User: How does this nanobody sit on its target, a DUF2917 domain-containing protein from Verrucomicrobiaceae?

Target: MQIFLNRRAVASLDLTGGDRLRLTTADGAAWVTIEGSPDDSILTSSSSLEFAGPGRLVIEALESDMIVQAGSLQKRIHEPLLLVTH

Starting design: EVQLQASGGGLVQPGGSLRLSCAASGINVRYGAMSWYRQAPGKQREVVATIYAQSYTRYQDSVEGRFTISRDMAKNTVYLQMNSLKPEDTAVYFCNAHRSPSDGREYWGQGTQVTVSS

Predicted starting complex, target first:
């Protein structure tokens, strides 16, 4: 699944129990958080991030318009429900 | 209760340096986005520098190369090192904490005045 984000745009993905998701990007930087955790992560082209449900995953493009690749490792994820704008 | 206390402002000549400190309680500066904002009289508050996870940093173009944001996790404190100060850097500086992009819940400190003048 591809998520197109304008600079500073925010997208969310709801993960259910048993979902595993890998995030990658070819360019740019994104700030990523998951509901219920104080931990946050930065997604860049130099690494991938993995998340396990349940919880709402939130992604903000920090530097530029960017495309985030979201691939299920186990099960099909539910559709993104809402975009949150700045 | 979350509290952010900014300090270290003052009067300095152009070309001088200051280090601002933001002591935090009720949150851990290790997590989330920590920012410095500034507001000159009659102007909108603007972001100057932000530090995220993994020490990823962002700067306003006008301060990049002159200002450095950092954290001391042992002291639960965020710093702004300001070098090569210019009169246009004169403003009240505010510390900010933002836990996630998903909501507008931000925590603000009281400001500290920075004045750059001959």
């Amino acid at each position: 699944m591809q998520i197109f984000l304008n600079r500073r745009a925010v997208a969310s993905l709801d993960l259910t129990g048993g979902d595993r998701l890998r995030l990658t990007t070819a360019d740019g930087a994104a700030w990523v958080t998951i509901e219920g955790s104080p931990d946050d992560s930065i997604l860049t082209s130099s690494s991938s991030l993995e998340f396990a449900g349940p919880g709402r995953l939130v992604i903000e493009a920090l530097e530029s318009d960017m495309i985030v690749q979201a691939g299920s490792l186990q099960k099909r994820i539910h559709e993104p429900l809402l975009l949150v704008t700045h | 209760e979350v509290q952010l206390q900014a300090s270290g402002g003052g009067l300095v000549q152009p070309g001088g340096s200051l280090r601002l400190s933001c002591a935090a309680s009720g949150i851990n500066v290790r997590y989330g986005a920590m920012s410095w904002y500034r507001q000159a009289p009659g102007k909108q508050r603007e972001v100057v520098a932000t530090i995220y996870a993994q020490s990823y940093t962002r700067y306003q173009d006008s301060v990049e190369g002159r200002f450095t944001i950092s954290r001391d996790m042992a002291k639960n404190t965020v710093y702004l090192q300001m070098n090569s100060l210019k009169p246009e850097d004169t403003a009240v500086y505010f510390c900010n904490a933002h836990r996630s992009p998903s909501d507008g819940r931000e925590y603000w400190g009281q400001g500290t005045q920075v004045t750059v003048s001959s």

Reply: All structures and binding effects here are model predictions, not experimental findings. Numbering runs sequentially along each chain, without an antibody scheme.

In CDR1, Y31 lies against target P38 and D39, the G32 backbone hydrogen-bonds to target D40, and A33 meets target W31. In CDR2, Y52 and Y56 together cover target A29, W31, I42 and L62, while A53 and Q54 hydrogen-bond to target D40 and I42. Binder Y56 and R58 engage target E63. In CDR3, S100 hydrogen-bonds to target T33, and P101 rests on target V10, W31, V58 and E60. This design is the baseline until a candidate outranks it.

User: What does A33S/Y56F do?

Reply: It ranks lower. S33 still meets target W31 and F56 keeps the ring contacts, but the hydroxyl's hydrogen bond to target E63 disappears, as does binder Q54's bond to the target I42 backbone. Those losses may explain the drop, though neither mutation is isolated.

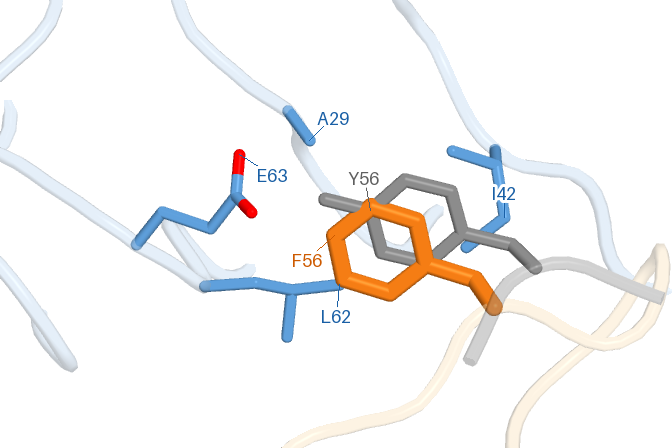
Y56F, with the old side chain gray, the new one orange, and target A29, I42, L62 and E63 blue. These views use one predicted model apiece and draw its polar contacts as dashes; the text counts only contacts that most of the models share.

User: And G32Q/R99K?

Reply: It underperforms badly in silico. In the baseline, G32 bonds to target D40, while R99 only grazes target W31 and T33. The candidate has no reliable placement, so contacts cannot show which mutation is responsible.

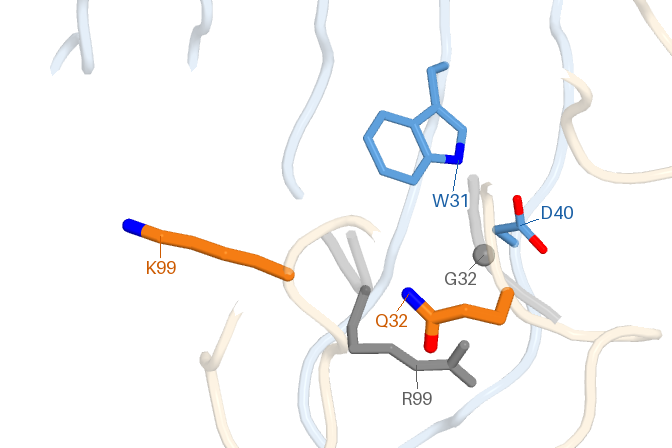
G32Q/R99K laid onto the baseline pose, with target W31 and D40.

User: What about A33I?

Reply: It is predicted to be very harmful. Alanine fits against target W31, whereas isoleucine leaves the binding mode uncertain. Although both are hydrophobic, the branched side chain may need more room than is available.

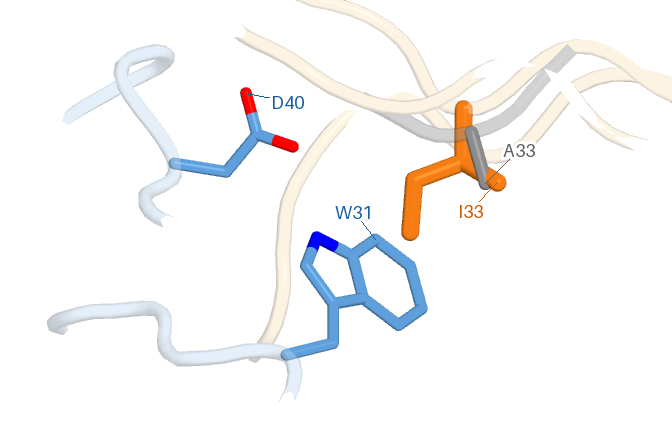
A33I laid onto the baseline pose, with target W31 and D40.

User: How does G32H fare?

Reply: It ranks far lower, and no dependable complex emerges. Glycine allows close approaches and unusual backbone angles, either of which might be needed for its hydrogen bond to target D40.

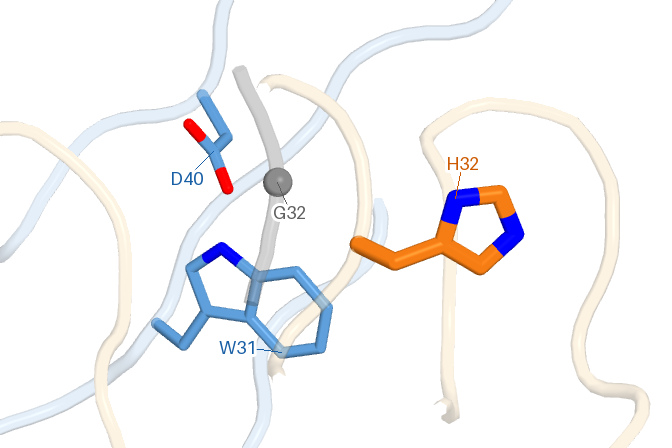
G32H with target W31 and D40.

User: What happens with Y52V/R58K?

Reply: This pair is expected to reduce affinity sharply, and its placement is uncertain. Valine probably cannot span target W31, I42 and L62 as tyrosine does. Lysine keeps the charge behind R58's salt bridge to target E63, but could still share the blame.

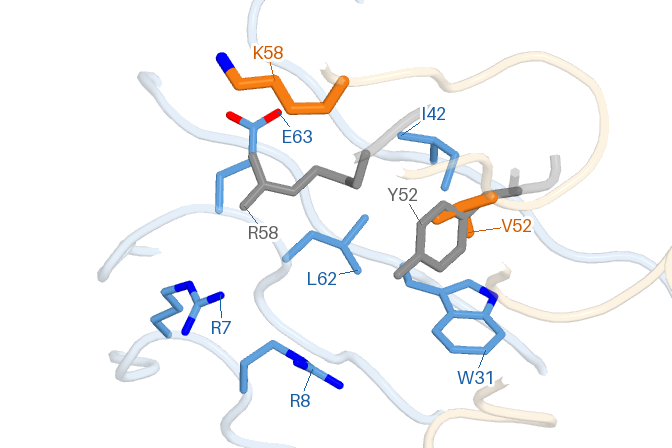
Y52V/R58K with target R7, R8, W31, I42, L62 and E63.

User: And Y52E?

Reply: It ranks far below the baseline, with no convincing pose. A carboxylate is presumably a poor substitute for an aromatic ring against the hydrophobic patch of target W31, I42 and L62.

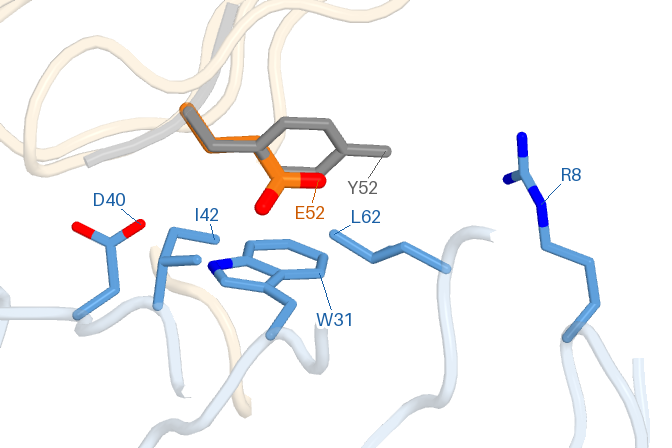
Y52E laid onto the baseline pose, with target R8, W31, D40, I42 and L62.

User: What does G32Y do?

Reply: It underperforms in silico. The nanobody cannot be placed reliably, perhaps because the ring crowds the backbone's approach to target D40. The contacts do not explain why the drop is smaller than with histidine.

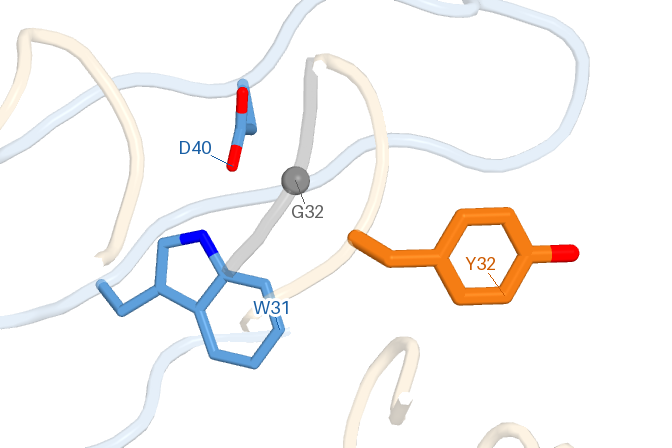
G32Y with target W31 and D40.

User: How about R99G/S102N?

Reply: The pair is predicted to be very harmful. Beforehand, R99 skims target W31 and T33, and S102 lies against target V58; afterwards the pose is unresolved. Glycine might loosen CDR3, or asparagine might fit poorly, but their effects cannot be separated.

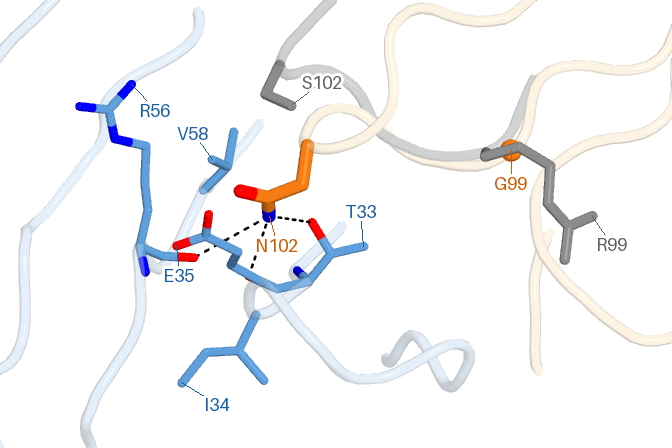
R99G/S102N with target T33, I34, E35, R56 and V58.

User: And R99K alone?

Reply: It is predicted to be harmless, ranking about level, so the baseline stays. Lysine grazes target W31 and T33 as arginine does, and binder R58 gains a hydrogen bond to the target L62 backbone. This points to G32Q as the likely problem in G32Q/R99K.

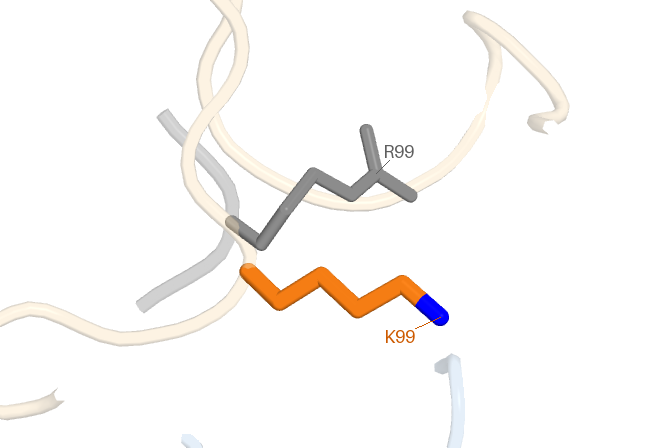
R99K, with no target residue close enough to draw.

User: What about H98L?

Reply: It ranks higher and becomes the baseline. Histidine hardly reaches target W31, whereas leucine settles against it, plausibly giving the indole ring a better nonpolar partner. Elsewhere, binder R58 gains a hydrogen bond to the target L62 backbone, and binder S102 loses its packing against target V58.

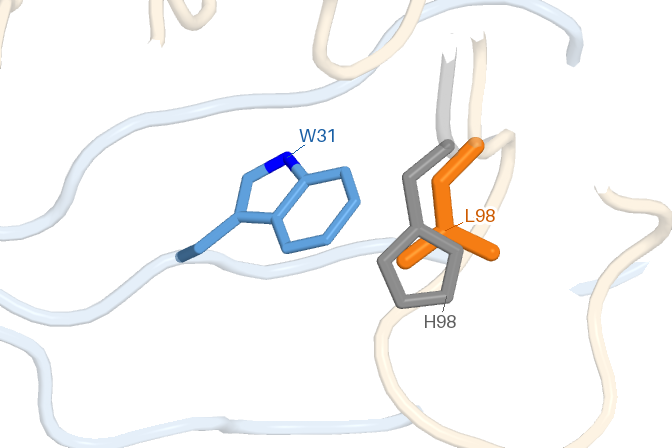
H98L with target W31.

User: On that baseline, what does R58N do?

Reply: It is expected to reduce affinity. Arginine sits near the like charges of target R7 and R8, but it also lies along target L62 and E63 and bonds to the L62 backbone. Asparagine only brushes L62 and E63, probably because it is too short.

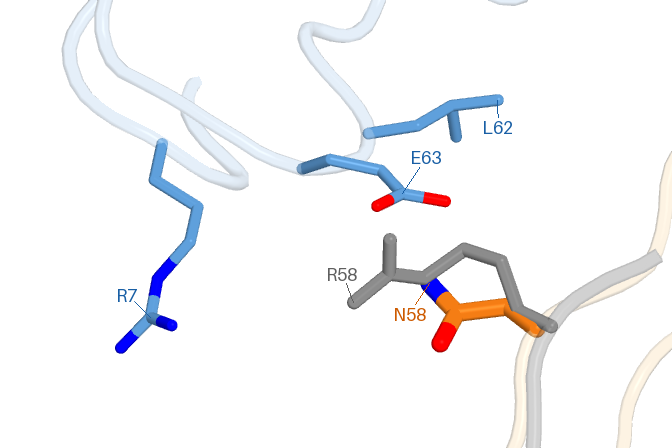
R58N with target R7, L62 and E63.

User: How does G32S/S100R fare?

Reply: It ranks far lower, without a trustworthy pose. Both mutations alter hydrogen-bonding residues: G32 bonds to target D40, and S100 to target T33. Added bulk at either site could be responsible.

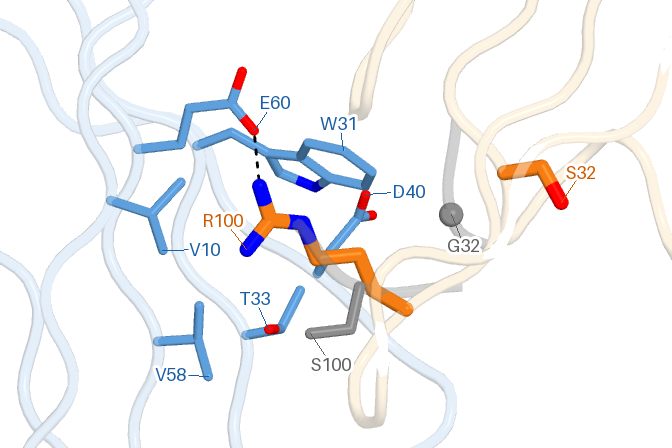
G32S/S100R with target V10, W31, T33, D40, V58 and E60.

User: And R58Y?

Reply: This candidate underperforms in silico. Tyrosine makes no lasting contact, giving up arginine's packing against target L62 and E63 and its hydrogen bond. The rigid ring may be unable to follow that surface.

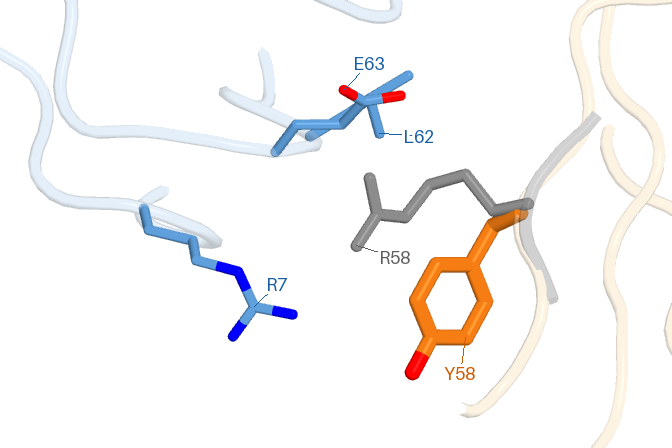
R58Y with target R7, L62 and E63.

User: What happens with Y52R/S100T?

Reply: A large reduction in affinity is expected. R52 still reaches target W31, I42 and L62, but puts a charge on that hydrophobic patch, while T100 loses the hydrogen bond to target T33. Either could be costly. Binder R58 also trades its bond to target L62 and its closeness to target R7 for a salt bridge with target E63.

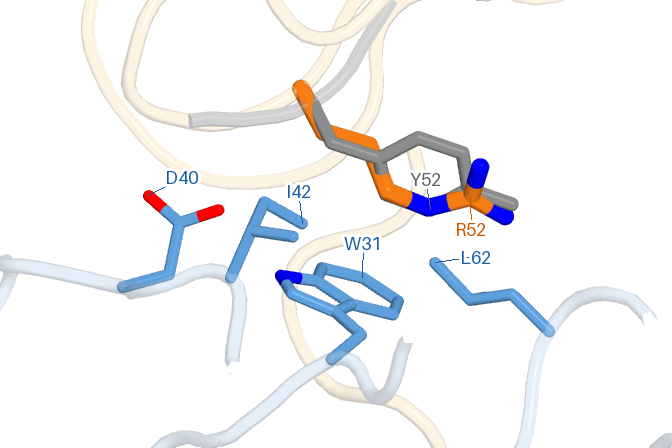
Y52R with target W31, D40, I42 and L62.

User: What about R58L/S102A?

Reply: It outperforms the baseline in silico, and both mutations are carried forward with H98L. L58 loses the backbone hydrogen bond but stays against target L62 and E63, with no positive charge beside target R7 and R8. A102, like serine, only skims target V10 and V58. Relief of repulsion is a plausible reason, although neither mutation is tested alone.

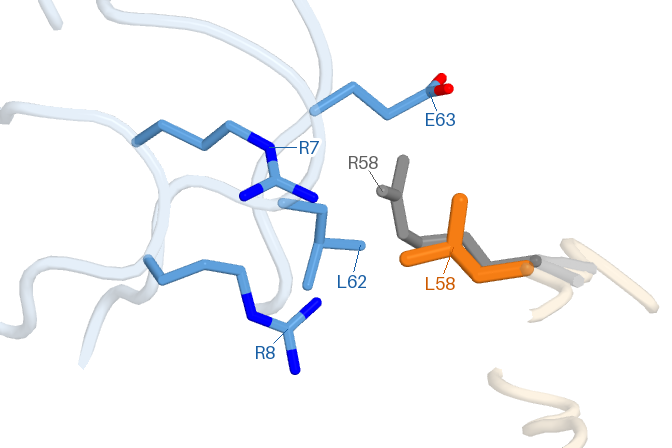
R58L with target R7, R8, L62 and E63.

User: How does A33I do on this baseline?

Reply: Again it ranks far lower. Alanine's contact with target W31 gives way to an uncertain pose, suggesting that space here remains tight.

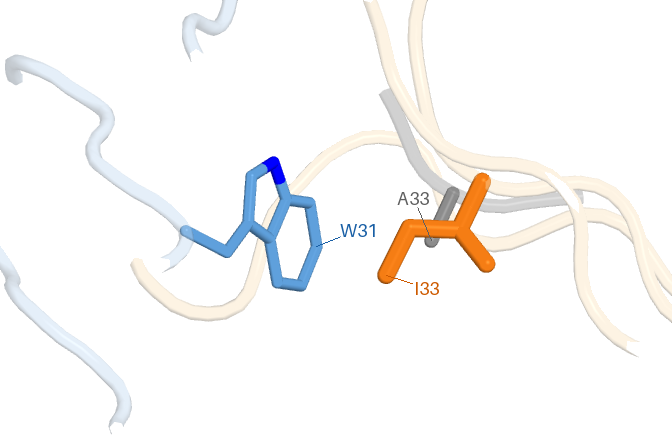
A33I with target W31.

User: And G32K/Y52F?

Reply: The combination is predicted to be very harmful, and its placement is unreliable. Phenylalanine retains a ring that could cover target W31, I42 and L62. The earlier glycine replacements make G32K, at the bond to target D40, the likelier cause, but Y52F is not cleared.

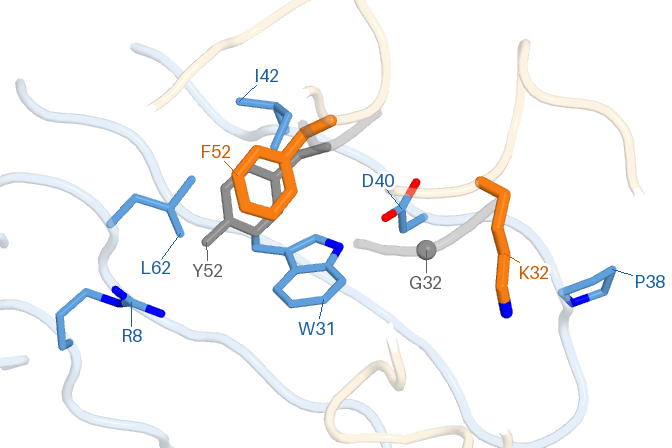
G32K/Y52F with target R8, W31, P38, D40, I42 and L62.

User: What does G32R do?

Reply: It ranks far lower. Arginine might seem a natural partner for target D40, yet it finds no stable contact and the backbone bond is lost. Binder Q54 and S100 also lose their bonds to target I42 and T33, and binder P101 leaves target V10, suggesting a disturbance across the interface.

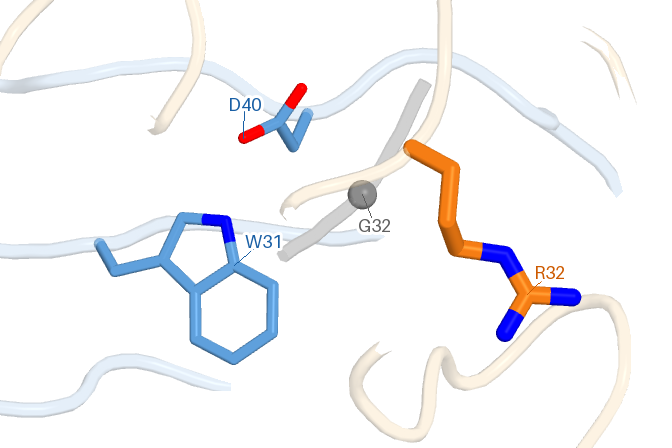
G32R with target W31 and D40.

User: Which design ranks highest overall?

Reply: H98L/R58L/S102A, which ranks far above the start, with a moderately confident predicted interface.

Final design: EVQLQASGGGLVQPGGSLRLSCAASGINVRYGAMSWYRQAPGKQREVVATIYAQSYTLYQDSVEGRFTISRDMAKNTVYLQMNSLKPEDTAVYFCNALRSPADGREYWGQGTQVTVSS

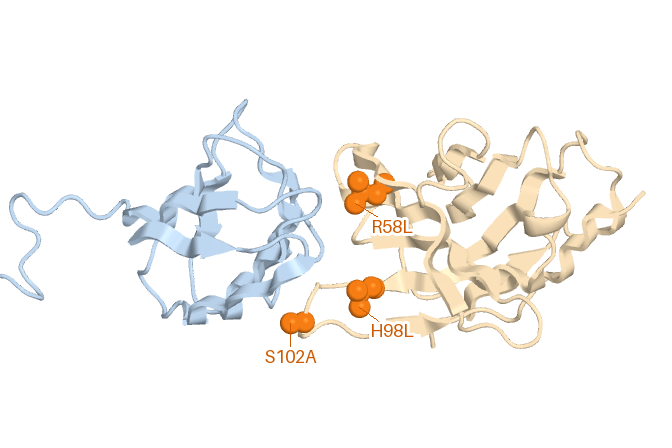
The final complex, with the target pale blue, the binder pale orange, and side chains that differ from the start as orange spheres.

User: What does this target want from a binder?

Reply: The predictions favor nonpolar cover for target W31, I42 and L62. On the binder, that means a small alanine at 33, tyrosine at 52, and leucine at 98, alongside P101. At 58, they favor leucine, tested only with A102, which reaches target L62 and E63 without bringing charge near target R7 and R8.

Around that core, the favored design keeps hydrogen bonds from the G32 and A53 backbones to target D40, Q54 to target I42, Y56 to target E63, and S100 to target T33. Binder D103 also forms a salt bridge with target R56.

The predictions argue for keeping binder G32, since every candidate replacing it ranks lower. They also disfavor isoleucine at 33, charge or loss of the ring at 52, asparagine or tyrosine at 58 and, less certainly, larger residues at 100, which appear only in pairs.